Side-chain swaps in a nanobody against a DinB family protein

The target was a DinB family protein from Mycobacteriales: MADQEREDLISMLADQRDLFRITLRGIDDDQARKRTTVSELTLGGLLHHLISCERHWVTVLIERDENAAIDPARFEGEYAMAEGETVAGLLAEWDEVAAATAELIRTVDTLDTSVPTPTAPWSPERVWWTVRFTVLHILREIAHHSGHADIIREELDGANSTYSR

The starting nanobody, numbered sequentially along the chain: EVQLVESGGGLVQPGGSLRLSCTTSTSELGKMNFGWYRQAPGKQRELVASISPKGAAIYADSMKGRFTISRDNARNTVFLEMNNLTTEDTAVYYCNAFQKKGPGGPKFYWGQGTQVTVSS

Backbone model:
């Protein structure tokens, strides 16, 4: 059933991904790996993280595993482009993950369903999120890191998503 | 940086017990998460147990009830008590420390490992 909330979520996610993509326009793979601030964050590392994050939460929503636990070591390298990765390759991967997210939002019975989230050392008690909240968390991650990406890009060459909209 | 040194490994018979220790050089122990991982020959490294700064622990499913992780912040030491050991527990055991996400992402530190061999 078409409903406005699902359409808004899908559109807002797509818009937010597009705004993040602006920070990557015209840069090469070496620039994407370059640290430009006091932080160790890079444009390529942020892209890698956003893809991993979105894929993770989509998997959580599909599998609904009440026994899932996060292995903290899986996040080693989370915020880095691996040797051999390219911005183009990562963007293509993100397109695939984004399509999976949109399909999940369109086909889930209800956004109100609560699903189990994985446990972790920093969150040892299993918390249940609605599908809606989980989708909003993906959006929050993209928006939060888009702010970081704007600052990193501005230090490279003066561009950012605000000026390029 | 953070240095981690494991000890307590060795040879033990099936059904036996061992206590592994991980001593750290950092005075910021109370702000870090710690874990024990293991790697058997020809296999990928896997989580055994992890413990938060506040002492909350998680365990891999296969270790529940047999292994206990604990921390002594005053002695800069993390422990792994291993009971009812089987030959399947033979591996190099690694201590790991990390800080939860910050602006530059999480930082991970690894020890050199200690061998545990369960053999009759």
């Amino acid at each position: 059933m078409a409903d406005q909330e699902r359409e808004d979520l899908i559109s807002m996610l797509a818009d937010q991904r597009d705004l993040f993509r602006i920070t990557l326009r015209g840069i090469d793979d070496d620039q994407a790996r370059k640290r430009t601030t006091v932080s160790e964050l890079t444009l390529g590392g942020l892209l890698h993280h956003l893809i991993s994050c979105e894929r993770h939460w989509v998997t959580v929503l599909i599998e609904r595993d009440e026994n899932a636990a996060i292995d903290p070591a899986r996040f080693e390298g989370e915020y880095a482009m691996a040797e051999g990765e390219t911005v183009a390759g990562l963007l293509a991967e993100w397109d695939e993950v984004a399509a999976a997210t949109a399909e999940l939002i369109r086909t889930v019975d209800t956004l109100d369903t609560s699903v189990p989230t994985p446990t972790a050392p920093w969150s040892p008690e299993r918390v249940w999120w609605t599908v809606r909240f989980t989708v909003l968390h993906i959006l929050r991650e993209i928006a939060h890191h888009s702010g970081h990406a704007d600052i990193i890009r501005e230090e490279l060459d003066g561009a950012n998503s605000t000026y390029s909209r | 940086e953070v240095q981690l040194v494991e000890s307590g490994g060795g040879l033990v018979q099936p059904g036996g017990s061992l206590r592994l220790s991980c001593t750290t050089s950092t005075s910021e122990l109370g702000k870090m998460n710690f874990g024990w991982y293991r790697q058997a020959p020809g296999k990928q490294r896997e989580l055994v147990a992890s413990i938060s700064p506040k002492g909350a622990a998680i365990y891999a499913d296969s270790m529940k009830g047999r292994f206990t992780i604990s921390r002594d912040n005053a002695r800069n030491t993390v422990f792994l008590e291993m009971n009812n050991l089987t030959t399947e527990d033979t591996a190099v055991y690694y201590c790991n420390a990390f800080q939860k996400k910050g602006p530059g992402g999480p930082k991970f530190y690894w020890g050199q490992g200690t061998q545990v061999t369960v053999s009759s």

All structures and binding effects described here came from computation, and none was observed in an experiment.

The first mutant carried K100F in the binder's CDR3, where the lysine had rested against W122 in a target loop. Predicted affinity was higher than for the starting design, so this became the baseline. F100 also lay against W122, and a flat aromatic ring probably suited the tryptophan better than a flexible, charged chain did. Nearby, binder S52 picked up target P121, while binder I58 lost touch with target P124.

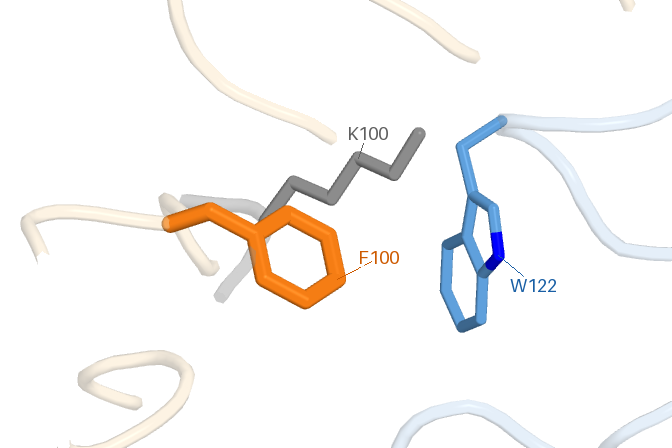
K100F is shown with target W122, with the old side chain in gray, the new one in orange and the target in blue. These views use one predicted model apiece and draw its polar contacts as dashes; some don't hold up in repeat predictions, and the text doesn't count them.

Next came S52E in CDR2, replacing the serine that sat against target P121. The swap was expected to reduce affinity and was dropped. The glutamate found no lasting partner on the target. Proline offers nothing to balance a negative charge, so the longer side chain likely preferred water to this surface.

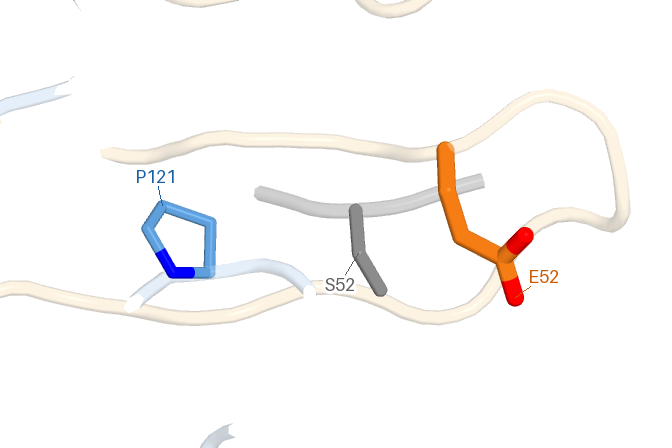
S52E is shown with target P121.

A56I, also in CDR2, enlarged an alanine that touched target P124. Predicted affinity was about the same, and the baseline stayed as it was. Isoleucine still met P124 but reached nothing new, while binder L47 lost target P72 and binder S52 lost target P121. The added bulk apparently bought no net improvement in fit.

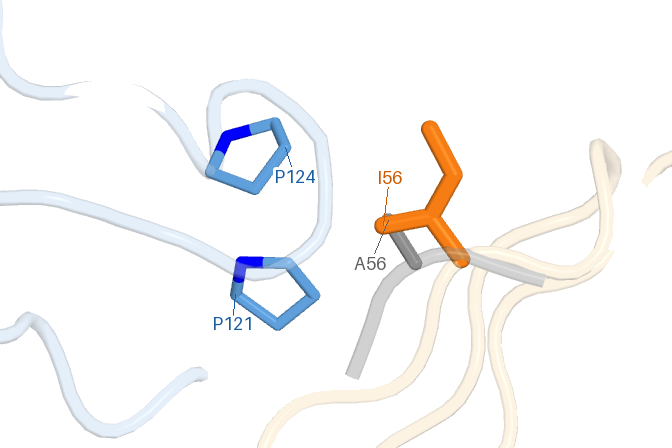
A56I is shown with target P121 and P124.

S52N was another swap of the CDR2 serine beside target P121. It was predicted to stabilize the complex and joined F100 in the baseline. The asparagine kept the contact and added a hydrogen bond to the P121 backbone. Binder F98 also reached P121, while binder S50 lost it. A proline in a chain has no backbone NH, but its carbonyl can accept a hydrogen bond. Asparagine's amide can donate one, which glutamate's carboxylate cannot, and it probably reached where the shorter serine had not.

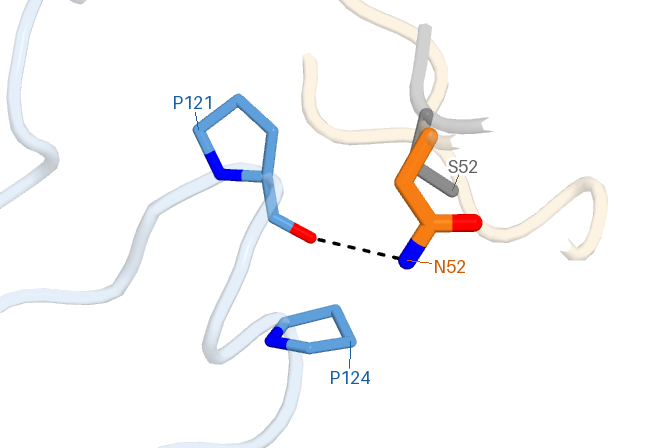
S52N is shown with target P121 and P124.

F100I put a branched aliphatic side chain in place of the CDR3 ring lying against target W122. Predicted affinity was lower, so phenylalanine stayed. Isoleucine still touched W122, and binder P106 gained contact with target Y79. Being hydrophobic was apparently not enough here, perhaps because isoleucine lacks a broad, flat face to offer the tryptophan.

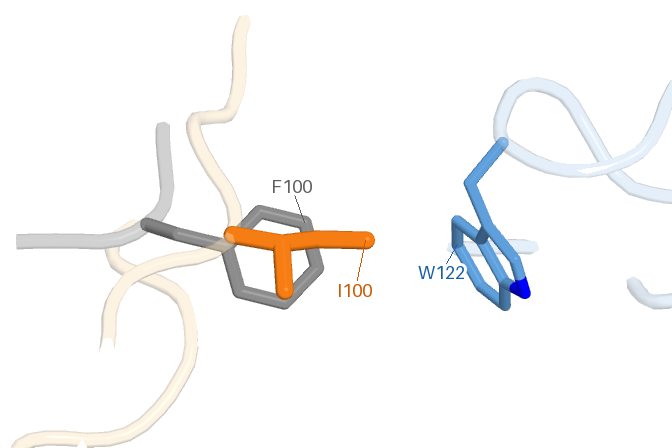
F100I is shown with target W122.

With F100K, the same phenylalanine next to target W122 went back to the original lysine, now with N52 present. This was expected to reduce affinity relative to the baseline and was not kept. The lysine made no persistent contact with the target, supporting the idea that the ring held W122 more reliably.

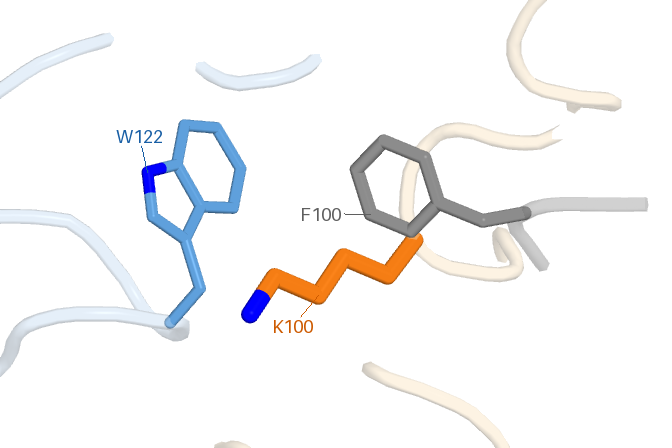
F100K is shown with target W122.

Further along CDR3, G104L replaced a glycine that only grazed target L41 and Y79. The mutant was predicted to destabilize the complex and was set aside. Leucine did settle against target E40 and L41, so the contacts alone did not explain the result. Its bulk may have been awkward to accommodate in this part of the binder loop.

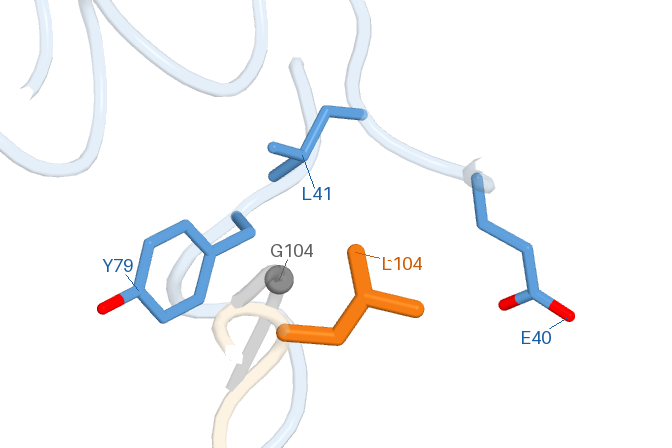
G104L is shown with target E40, L41 and Y79.

F98L changed a CDR3 phenylalanine that bridged two parts of the target, touching P72 in a helix and P121 and W122 in a loop. Predicted affinity fell, and F98 was retained. Leucine kept P72 and W122 but no longer reached P121, which binder S50 picked up instead. The smaller side chain probably filled the space less completely, and prolines tend to sit well against aromatic rings.

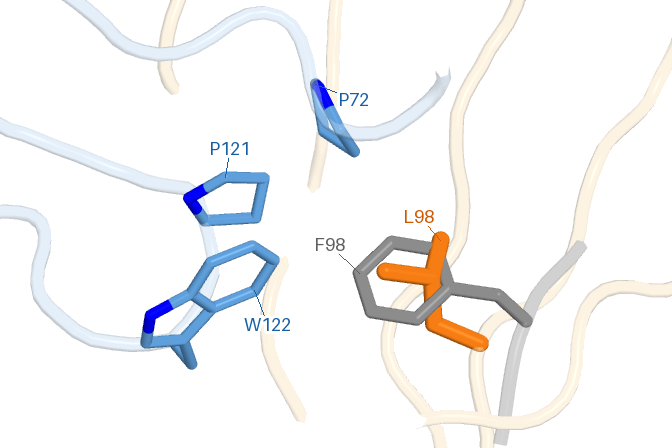
F98L is shown with target P72, P121 and W122.

In CDR2, I58K swapped an isoleucine that lay along target A120, P121 and P124. The swap was expected to reduce affinity and went no further. Lysine gave up those contacts and merely brushed target T119. Binder L47 also lost target P72, and binder A56 lost target P124. This alanine and proline surface likely needed nonpolar cover, which a chain with a water-seeking tip supplied poorly.

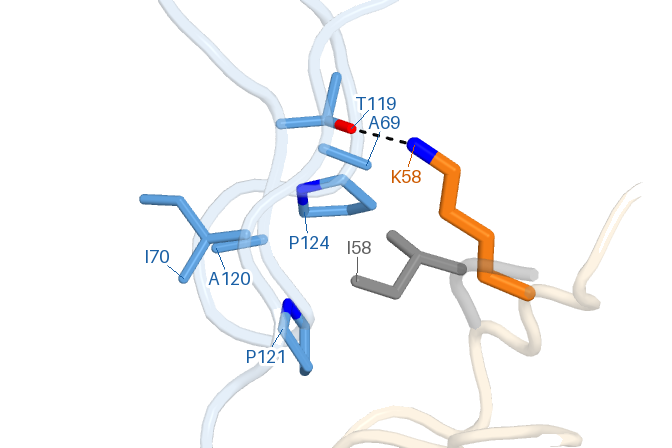
I58K is shown with target residues including T119, A120, P121 and P124.

F108W enlarged the CDR3 ring nestled among target P72, A73, F75 and E76. The complex was predicted to be less stable, leaving the baseline unchanged. Tryptophan touched the same residues, but Y37 in the binder framework lost its close packing with target D71. The larger ring may have nudged the neighboring interface out of position without finding any new partner.

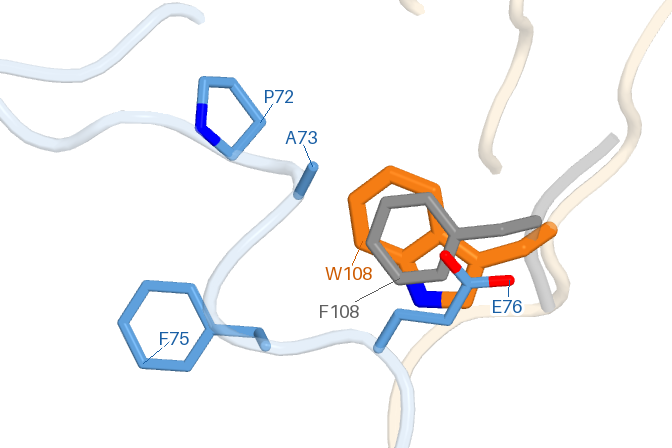
F108W is shown with target P72, A73, F75 and E76.

G105L added a side chain to a CDR3 glycine that had only fleeting contact with target Y79. Predicted affinity was lower, so the glycine stayed. Leucine made fuller contact with Y79, but binder F100 came away from target W122 and binder P103 from target L41. The swap probably reshaped CDR3, gaining a local contact at the expense of more useful ones.

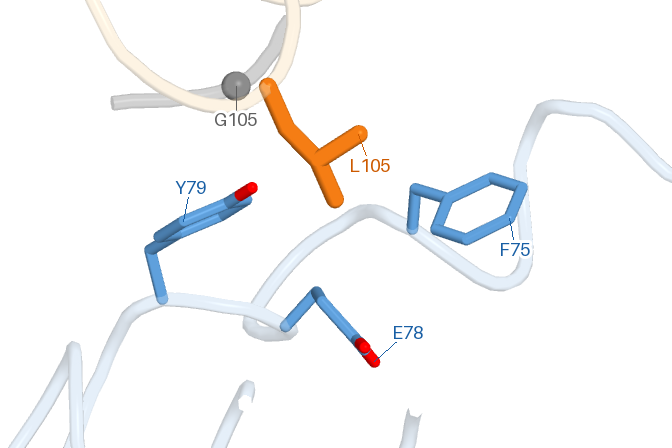
G105L is shown with target F75, E78 and Y79.

F98I returned to the CDR3 phenylalanine spanning target P72, P121 and W122. This mutant was predicted to destabilize the complex and was discarded. Isoleucine held on to P72 alone. Binder S50 gained target P121, and binder Y37 no longer nestled against target D71. Taken with the leucine result, this suggested that the ring's size and shape were needed to link the two target surfaces.

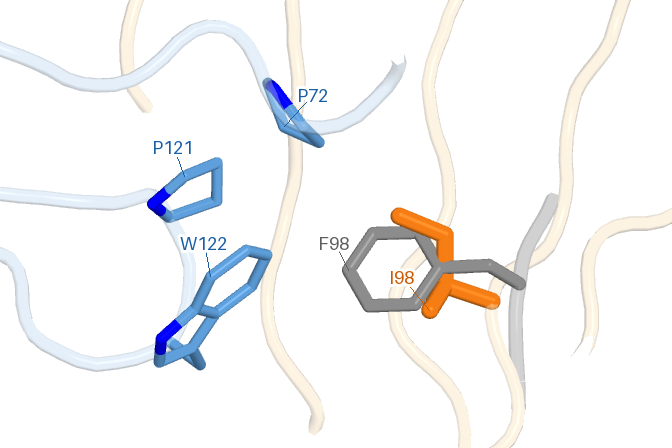
F98I is shown with target P72, P121 and W122.

G104A added just a methyl group to the CDR3 glycine that skimmed target L41 and Y79. It was expected to leave affinity essentially unchanged and was not adopted. Alanine touched target E40 and L41, as leucine had. Glycine itself therefore seemed dispensable here, and leucine's penalty more likely came from its size.

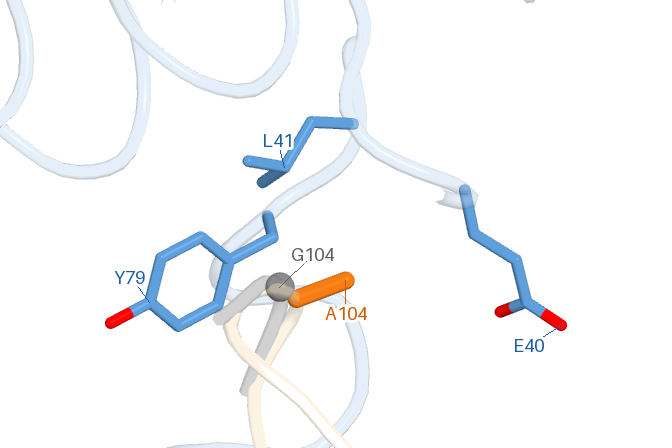
G104A is shown with target E40, L41 and Y79.

The neighboring CDR3 swap, P103Y, replaced a proline resting on target L41. Predicted affinity hardly moved, and the baseline kept its proline. Tyrosine maintained the L41 contact and extended to H148 in a target helix. That extra reach may have been too peripheral to matter, or it may have been offset by losing proline's rigidity.

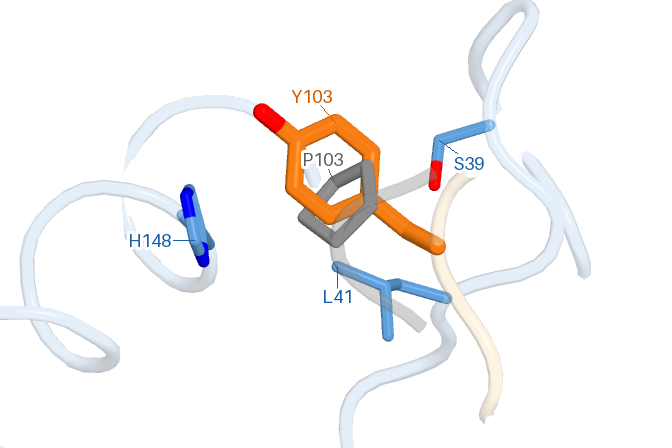
P103Y is shown with target S39, L41 and H148.

In CDR1, N33Y replaced an asparagine that made only marginal contact with target P121. The swap was expected to enhance affinity and entered the baseline alongside N52 and F100. Tyrosine lay against both target P121 and W122, and binder S50 regained P121. The ring probably covered nonpolar surface that the short, polar asparagine had left exposed.

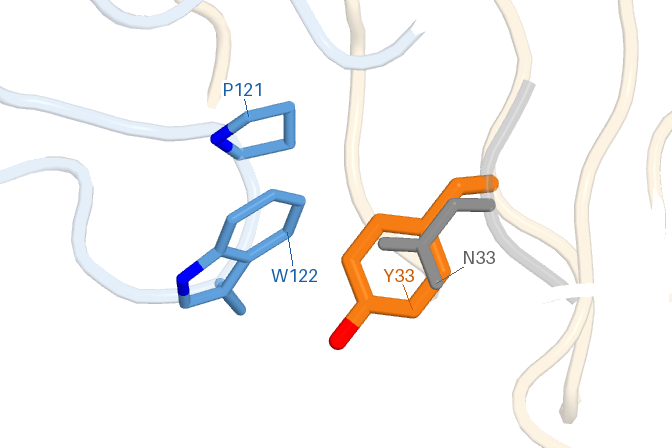
N33Y is shown with target P121 and W122.

F100V shortened the CDR3 side chain facing target W122, this time with Y33 in place. Predicted affinity was lower than the baseline's, and the swap was dropped. Valine kept no consistent contact with the target and was likely too short to reach. Even with Y33 also touching W122, the ring at position 100 still seemed to contribute.

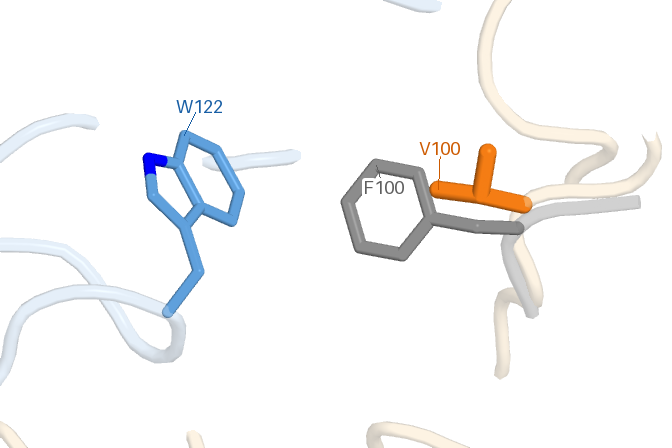
F100V is shown with target W122.

Y33W enlarged the CDR1 tyrosine that covered target P121 and W122. Predicted affinity was far lower, so tyrosine stayed. Tryptophan kept both contacts and formed its own hydrogen bond to the P121 backbone, and binder P103 reached target H148. However, binder N52 lost its hydrogen bond to that backbone. The larger ring may have crowded the asparagine or competed for the same carbonyl, though the contacts did not fully explain so large a drop.

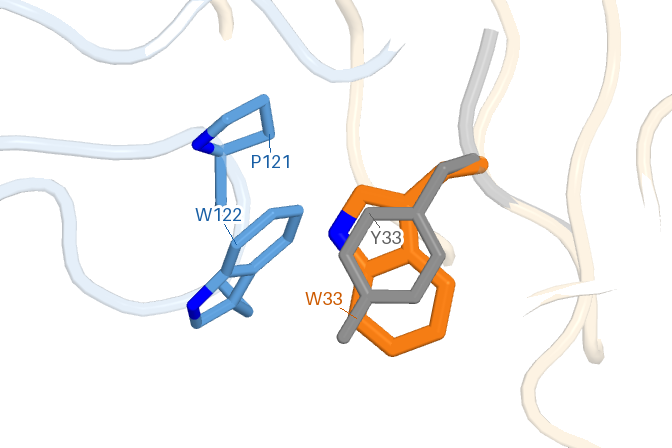
Y33W is shown with target P121 and W122.

The best design overall combined N33Y, S52N and K100F. Its predicted affinity was far higher than that of the starting nanobody, and its interface was modelled with confidence.

Its sequence was: EVQLVESGGGLVQPGGSLRLSCTTSTSELGKMYFGWYRQAPGKQRELVASINPKGAAIYADSMKGRFTISRDNARNTVFLEMNNLTTEDTAVYYCNAFQFKGPGGPKFYWGQGTQVTVSS

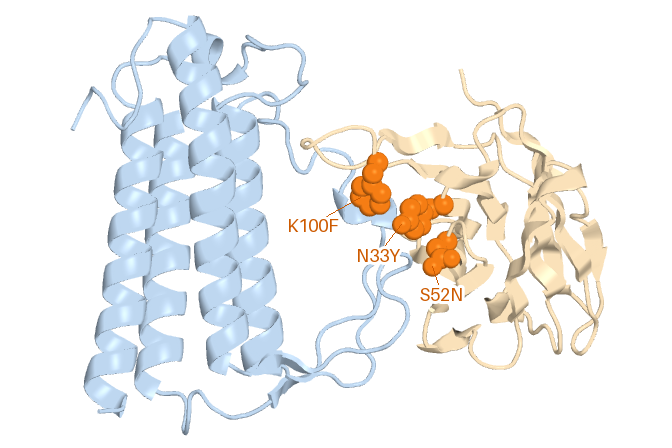
The whole final complex is shown with the target in pale blue, the binder in pale orange and the side chains that differ from the start as orange spheres.

For this target, the predictions favored close coverage of the loop around P121 and W122, where every retained swap acted. On the binder, that meant tyrosine at 33, phenylalanine at 98 and 100, and asparagine at 52 to hydrogen bond with the P121 backbone. Nonpolar I58 covered target A120, P121 and P124, while binder position 56 tolerated alanine or isoleucine.

The other main patch ran from target D71 to E76, where binder F98 touched P72 and phenylalanine was favored over tryptophan at binder position 108. The framework contributed here too. In the final model, binder Y37 hydrogen bonded to target D71 and the A73 backbone, and binder L47 lay against target D71 and P72. Target E76 formed a hydrogen bond with binder W110 and a salt bridge with binder R45. These framework positions were never swapped, so their importance was inferred from contacts alone.

The predictions argued against the charged residues tried at binder positions 52, 58 and 100, aliphatic replacements at 98 and 100, tryptophan at 33 and 108, and leucine at the CDR3 glycines 104 and 105. Extra contact around target L41, Y79 and H148 brought no predicted gain. What the models favored was a ring of the right size or a well-placed hydrogen bond donor on the P121 and W122 loop, added without upsetting the rest of the interface.